Interviewer: The target is gamma-glutamyl-gamma-aminobutyrate hydrolase from Rhodospirillales: MAVRYPKLIGISCCQKAFGVFGMVNHAASDTYVRAVDQVVGAVPILIPANGKCADVSTLLDRLDGLILTGSRSNVAAEFYGGPPQISDDAPEDPARDQVTLPLVRGAIERGLPVLAICRGLQELNVALGGTLHQRLQEMPGKIDHSTPMQAHGPVRVGKAHFIAIRPGGVLDTIVQSTRLAVNSLHNQGIQRMARGLLVEARAIDGTIEAISGTGRGYLLGVQWHPEYDFDRDIASQRVFESFGAAVRGV

The starting nanobody, numbered sequentially, is: QVQLVESGGGLVQAGGSLRLSCAASGSTFSIDAMGWYRQAPGKQRELVAVIFDGGPPGYADSVEGRSTISSDNAKNTVYLQLSSLKPEDTAVYYCNALVWTSPRSGVSDVYWGQGTQVTVSS

Designer: All structures and outcomes here are computed predictions, not measurements.

Interviewer: Does a variant with glutamine in place of the binder's Phe52, tyrosine in place of Pro57, phenylalanine in place of Asn96 and tryptophan in place of Gly106 bind less well than the start?

Designer: Yes, far less well, the prediction says. Originally, Phe52 in CDR2 rests against the target's Phe162, Ile163, Ala164, Arg179 and Ile204, while Asn96 in CDR3 hydrogen-bonds to Ile204's backbone. The variant has no reliable placement, so the responsible edit is unclear.

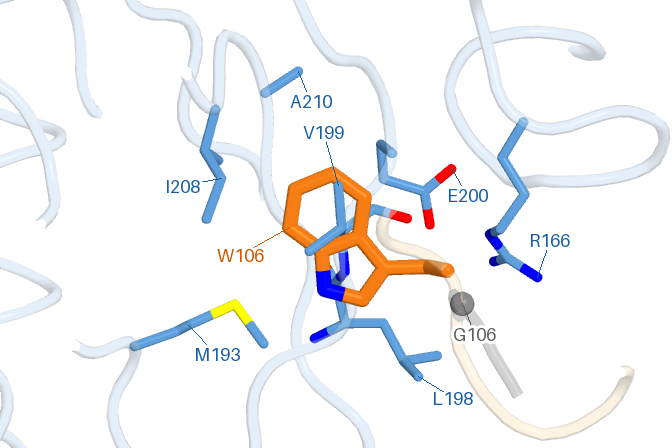
Tryptophan in place of Gly106, overlaid on the earlier pose near target Arg166, Leu198 and Val199, with the old residue gray, the new orange and the target blue. These views use one predicted model apiece and draw its polar contacts as dashes; the description keeps to bonds found in a majority of the models.

Interviewer: Does alanine in place of Pro103 improve recognition?

Designer: No, predicted recognition is about the same. This CDR3 position keeps its hydrogen bond to the target's Arg166 and adds contact with Pro167. That bond uses the binder's backbone, which may explain the tolerance.

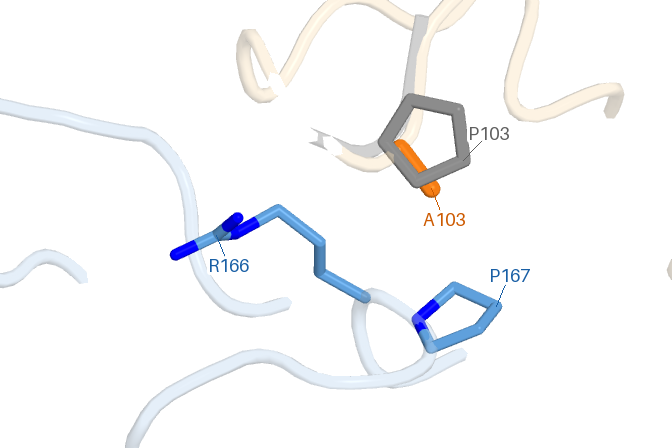
Alanine in place of Pro103, beside target Arg166 and Pro167.

Interviewer: Consider glutamate in place of Val107. Does it raise, lower or preserve binding?

Designer: It raises predicted binding, giving a new running best. Neither residue at this CDR3 position touches the target consistently, so contacts don't explain the gain.

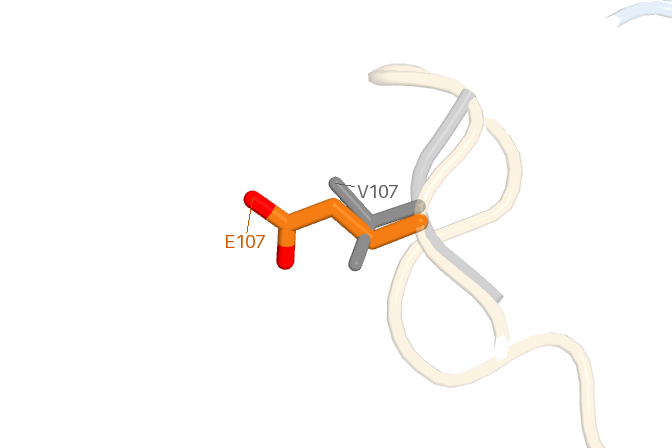
Glutamate in place of Val107, with no target residue close enough to draw.

Interviewer: How is affinity affected by glutamine in place of Phe52, tyrosine in place of Gly55, leucine in place of Gly58 and leucine in place of Pro103?

Designer: Predicted affinity falls sharply. Tyr55 gains hydrogen bonds to the target's Ser177 and Thr178, and both leucines find contacts, but Gln52 retains only Arg179 of the ring's partners. Losing that largely nonpolar packing plausibly outweighs the additions.

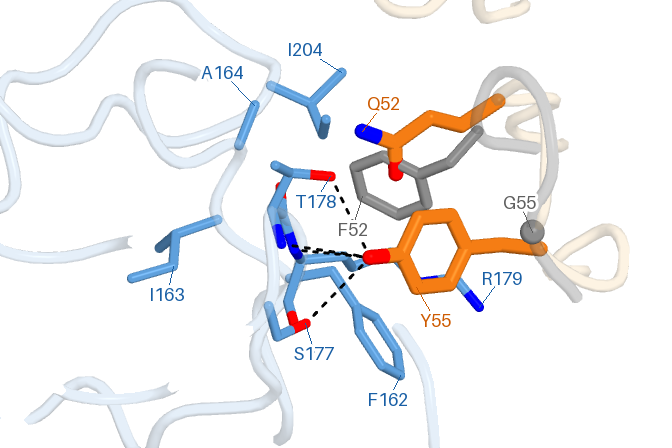
Glutamine in place of Phe52 and tyrosine in place of Gly55, near target Phe162, Thr178 and Arg179.

Interviewer: Does the variant with alanine in place of Ser108 bind less well?

Designer: No, it is expected to bind about as well. CDR3 loses serine's hydrogen bond to the target's Arg202, but the binder's Gly106 backbone picks one up with the same residue, perhaps compensating. Serine stays for now.

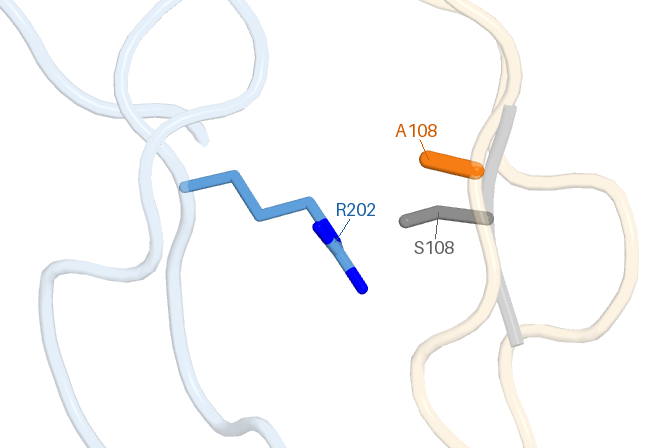
Alanine in place of Ser108, beside target Arg202.

Interviewer: Do serine in place of Gly54, alanine in place of Gly55 and asparagine in place of Gly106 improve recognition?

Designer: No, modelled recognition worsens. Asn106 reaches the target's Arg192 and Met193, the binder shifts, and CDR3 loses its backbone bonds to target Arg166. Glycine permits tight turns and close approaches, but any of these replacements could be responsible.

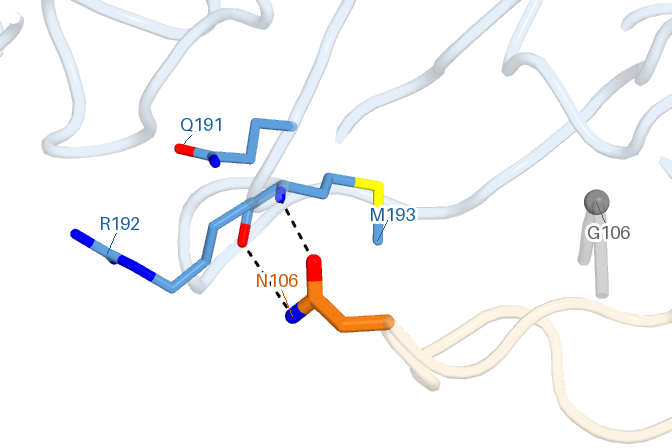
Asparagine in place of Gly106 near target Arg192 and Met193, with the old binder overlaid on the new pose.

Interviewer: Consider isoleucine in place of Phe29, glycine in place of Ala33 and valine in place of Glu107. What happens to binding?

Designer: They lower it in the prediction. Removing Ala33's methyl group in CDR1 thins contact with the target's Ile204. Positions 29 and 107 make no lasting contact, but restoring valine undoes an earlier gain and probably contributes.

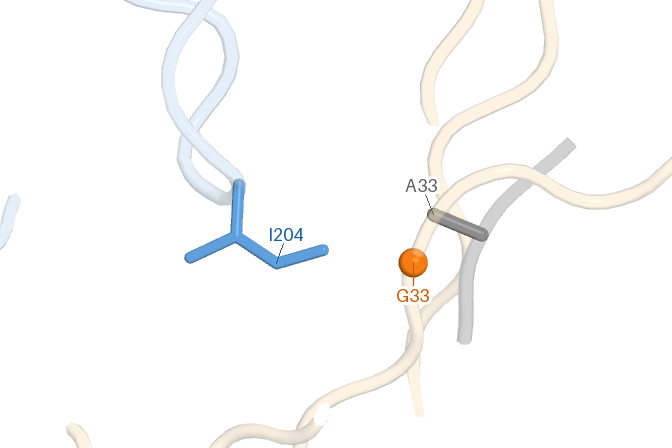
Glycine in place of Ala33, beside target Ile204.

Interviewer: Evaluate the effect of phenylalanine in place of Leu98.

Designer: Predicted affinity increases, and this becomes the running best. The CDR3 ring keeps leucine's contacts with the target's Ala164 and Ile204 and extends to Arg202. The binder's Trp100 also gains contact with Ala164 and Arg202, and Gly106's backbone bonds to Arg202. A broader side chain seems to fill this patch better.

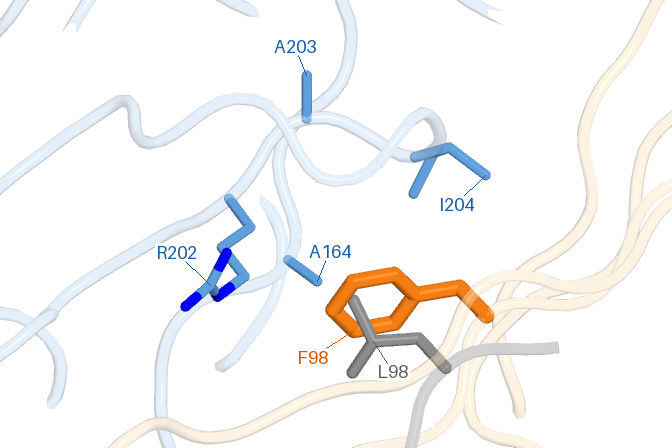
Phenylalanine in place of Leu98, among target Ala164, Arg202 and Ile204.

Interviewer: With phenylalanine in place of Ala33, arginine in place of Phe52, serine in place of Gly58 and alanine in place of Gly106, does the variant bind less well?

Designer: Yes, far less well, as modelled. Arg52 trades the ring's packing for a hydrogen bond to the target's Thr178. The binder moves, its Leu47 and Val50 leave target Phe162, and Phe98 leaves target Ile204. New contacts from the other edits apparently cannot offset that disruption.

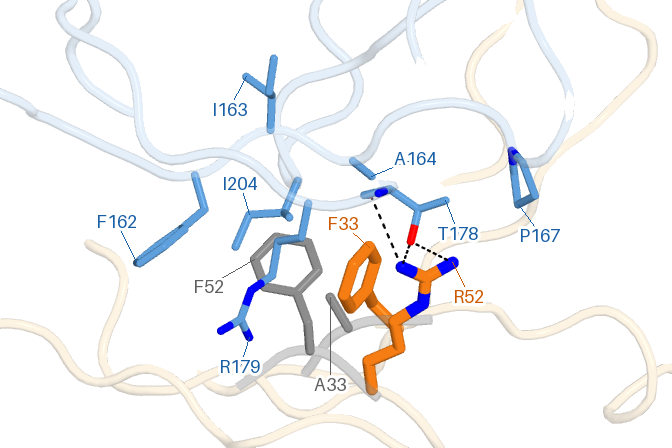
Arginine in place of Phe52 and phenylalanine in place of Ala33, near target Phe162, Thr178 and Ile204.

Interviewer: Do valine in place of Phe52, arginine in place of Gly55, serine in place of Pro57 and tyrosine in place of Pro103 improve recognition?

Designer: No, predicted recognition worsens. Ser57 gains a hydrogen bond to the target's Arg179, and Tyr103 contacts target Arg166 and Pro167. Val52, however, reaches only Arg179. Though nonpolar, it is probably too short to replace the ring.

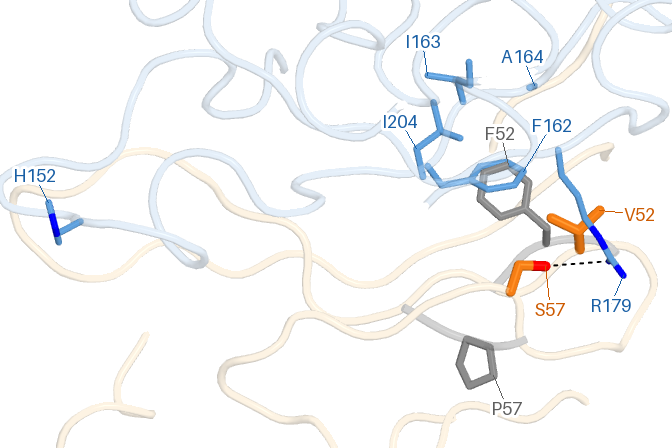
Valine in place of Phe52 and serine in place of Pro57, near target Phe162, Arg179 and Ile204.

Interviewer: Consider tryptophan in place of Ser108. Does it raise, lower or preserve binding?

Designer: It lowers predicted binding greatly, leaving no dependable pose. Since alanine is tolerated here, crowding beside the target's Arg202 is a likelier cause than losing serine's hydrogen bond.

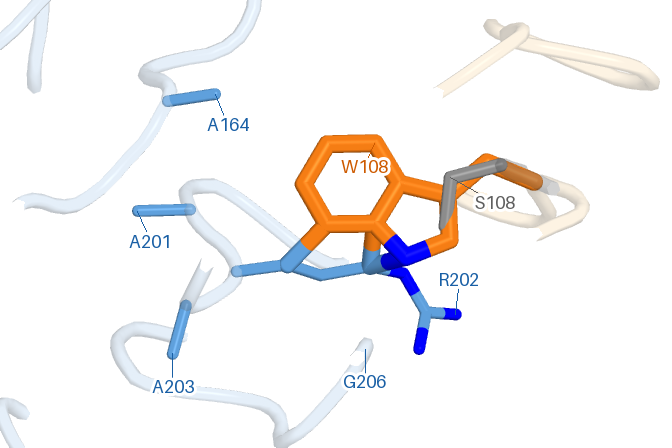
Tryptophan in place of Ser108, near target Ala201, Arg202 and Gly206.

Interviewer: Evaluate arginine in place of Ser30, leucine in place of Pro103 and alanine in place of Ser108.

Designer: Computed affinity increases, and all three enter the running best. Proline only grazes the target by this stage, whereas Leu103 lies against its Pro167 and bonds through the backbone to Arg166. Ala108 gives up the bond to target Arg202, and Arg30 in CDR1 has no stable contact. This variant can't apportion the credit.

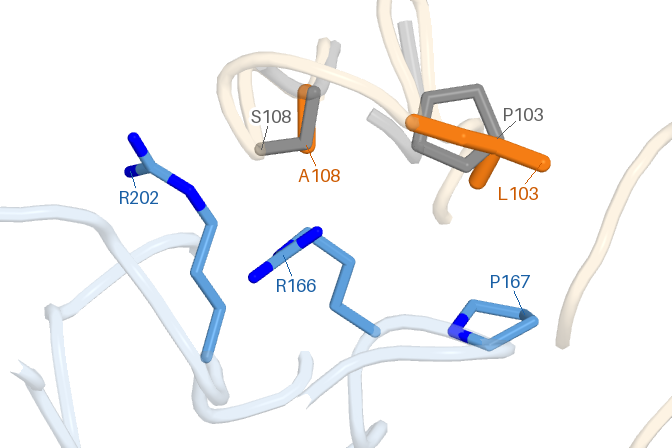
Leucine in place of Pro103 and alanine in place of Ser108, with target Arg166, Pro167 and Arg202.

Interviewer: Does a variant with arginine in place of Asp53, tyrosine in place of Gly55, isoleucine in place of Val99 and threonine in place of Ser105 bind less well?

Designer: No, it is predicted to bind better, and all four carry forward. Where glycine brushes the target's Arg179, Tyr55 packs against it and hydrogen-bonds to Ser177 and Thr178. A ring tipped with a hydroxyl suits that polar edge. The other edits make little or no contact, so tyrosine is the plausible contributor, though it isn't tested alone.

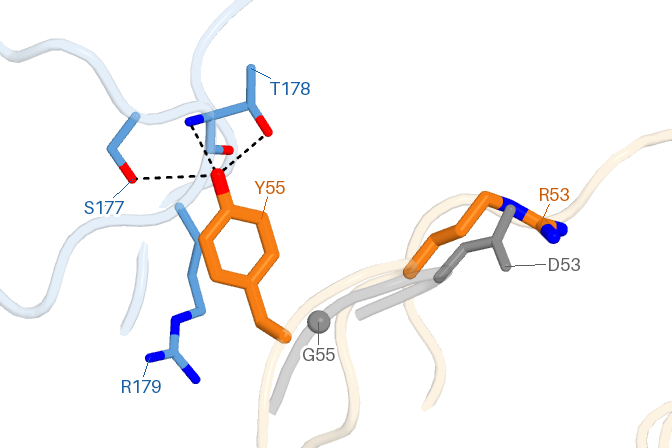
Tyrosine in place of Gly55 and arginine in place of Asp53, near target Ser177, Thr178 and Arg179.

Interviewer: Does isoleucine in place of Val50 improve recognition?

Designer: No, predicted recognition is essentially unchanged. The longer CDR2 side chain keeps the target's Phe162 and reaches Ile204, and the binder's Glu107 forms a salt bridge with target Arg202. Extra contacts need not bring a gain, and valine stays.

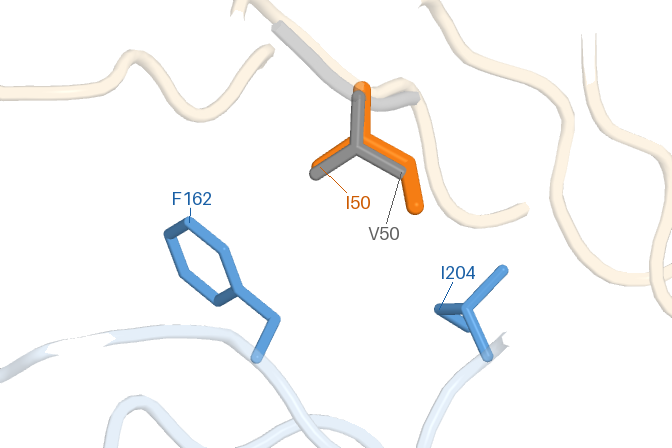
Isoleucine in place of Val50, beside target Phe162 and Ile204.

Interviewer: Consider valine in place of Gly106. What happens to binding?

Designer: Predicted binding drops steeply. Valine keeps the backbone bond to the target's Arg202 and presses against Arg166, Leu198 and Val199, but the binder's Leu103 loses its bond to Arg166. A branched side chain may crowd or strain the loop.

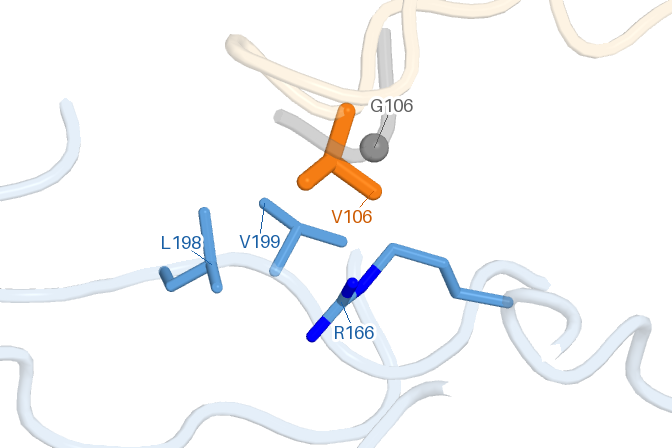
Valine in place of Gly106, against target Arg166, Leu198 and Val199.

Interviewer: Evaluate serine in place of Gly106.

Designer: Modelled affinity decreases, though less than with valine. Serine keeps the bond to the target's Arg202 and adds others to Arg166 and the Val199 backbone. Those contacts don't explain a loss, so the loop may need glycine's size or flexibility.

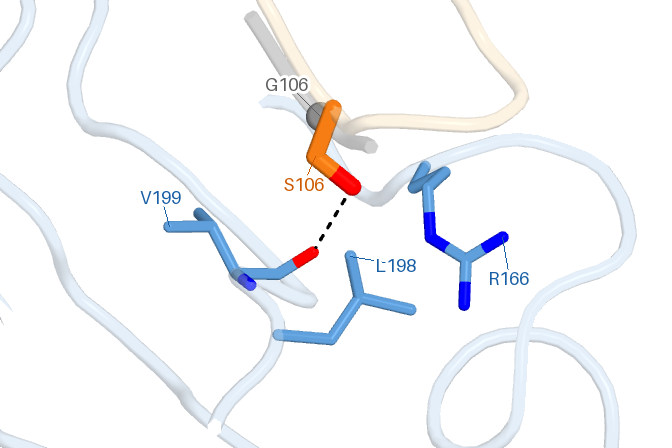
Serine in place of Gly106, near target Arg166, Leu198 and Val199.

Interviewer: Does the variant with proline in place of Leu103 bind less well?

Designer: No, about as well in the prediction, although its contacts with the target's Arg166 and Pro167 fade. Leucine stays, but seems unlikely to explain the earlier gain by itself.

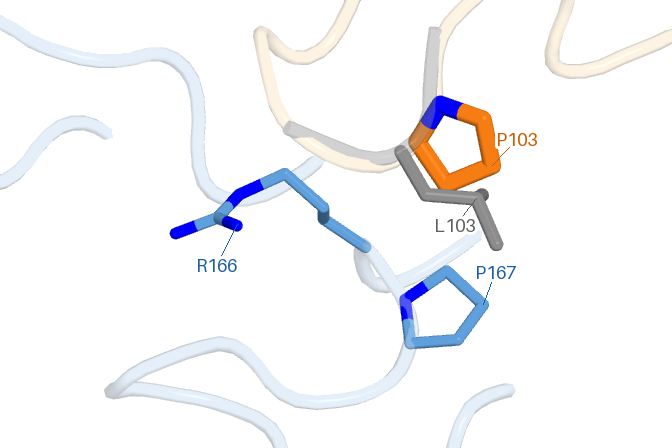
Proline in place of Leu103, beside target Arg166 and Pro167.

Interviewer: Which design is best overall?

Designer: The one carrying Arg30, Arg53, Tyr55, Phe98, Ile99, Leu103, Thr105, Glu107 and Ala108. It has a confidently modelled interface and is predicted to bind far better than the start: QVQLVESGGGLVQAGGSLRLSCAASGSTFRIDAMGWYRQAPGKQRELVAVIFRGYPPGYADSVEGRSTISSDNAKNTVYLQLSSLKPEDTAVYYCNAFIWTSLRTGEADVYWGQGTQVTVSS

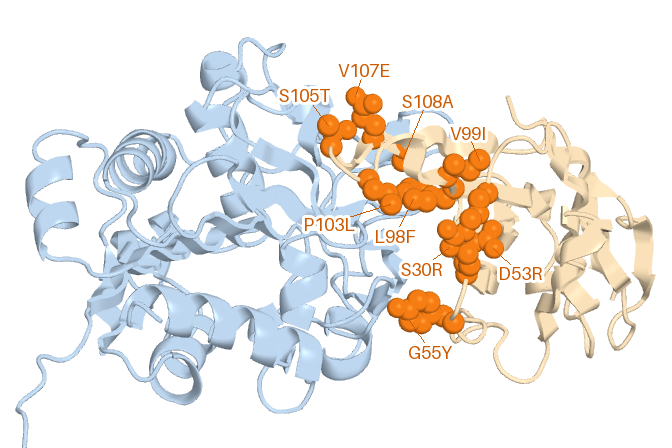
The final complex, target pale blue and binder pale orange, with changed side chains as orange spheres.

Interviewer: What does this target want from a binder?

Designer: The predictions favor aromatic cover over the target's Phe162, Ala164, Arg202 and Ile204, supplied by the binder's Phe52, Phe98 and Trp100. Every variant replacing Phe52 fares worse, though each carries other edits. Binder Tyr55 appears to suit the polar edge at target Ser177 through Arg179. Around this core, binder Asn96 bonds to the target's Ile204 backbone, and framework residues including Tyr37, Leu47 and Trp112 extend the interface.

In CDR3, they favor glycine at 106, a small residue at 108 and, for unclear reasons, glutamate over valine at 107, while 103 is tolerant. They argue against a side chain at 106, bulk at 108, and trading central packing for peripheral hydrogen bonds.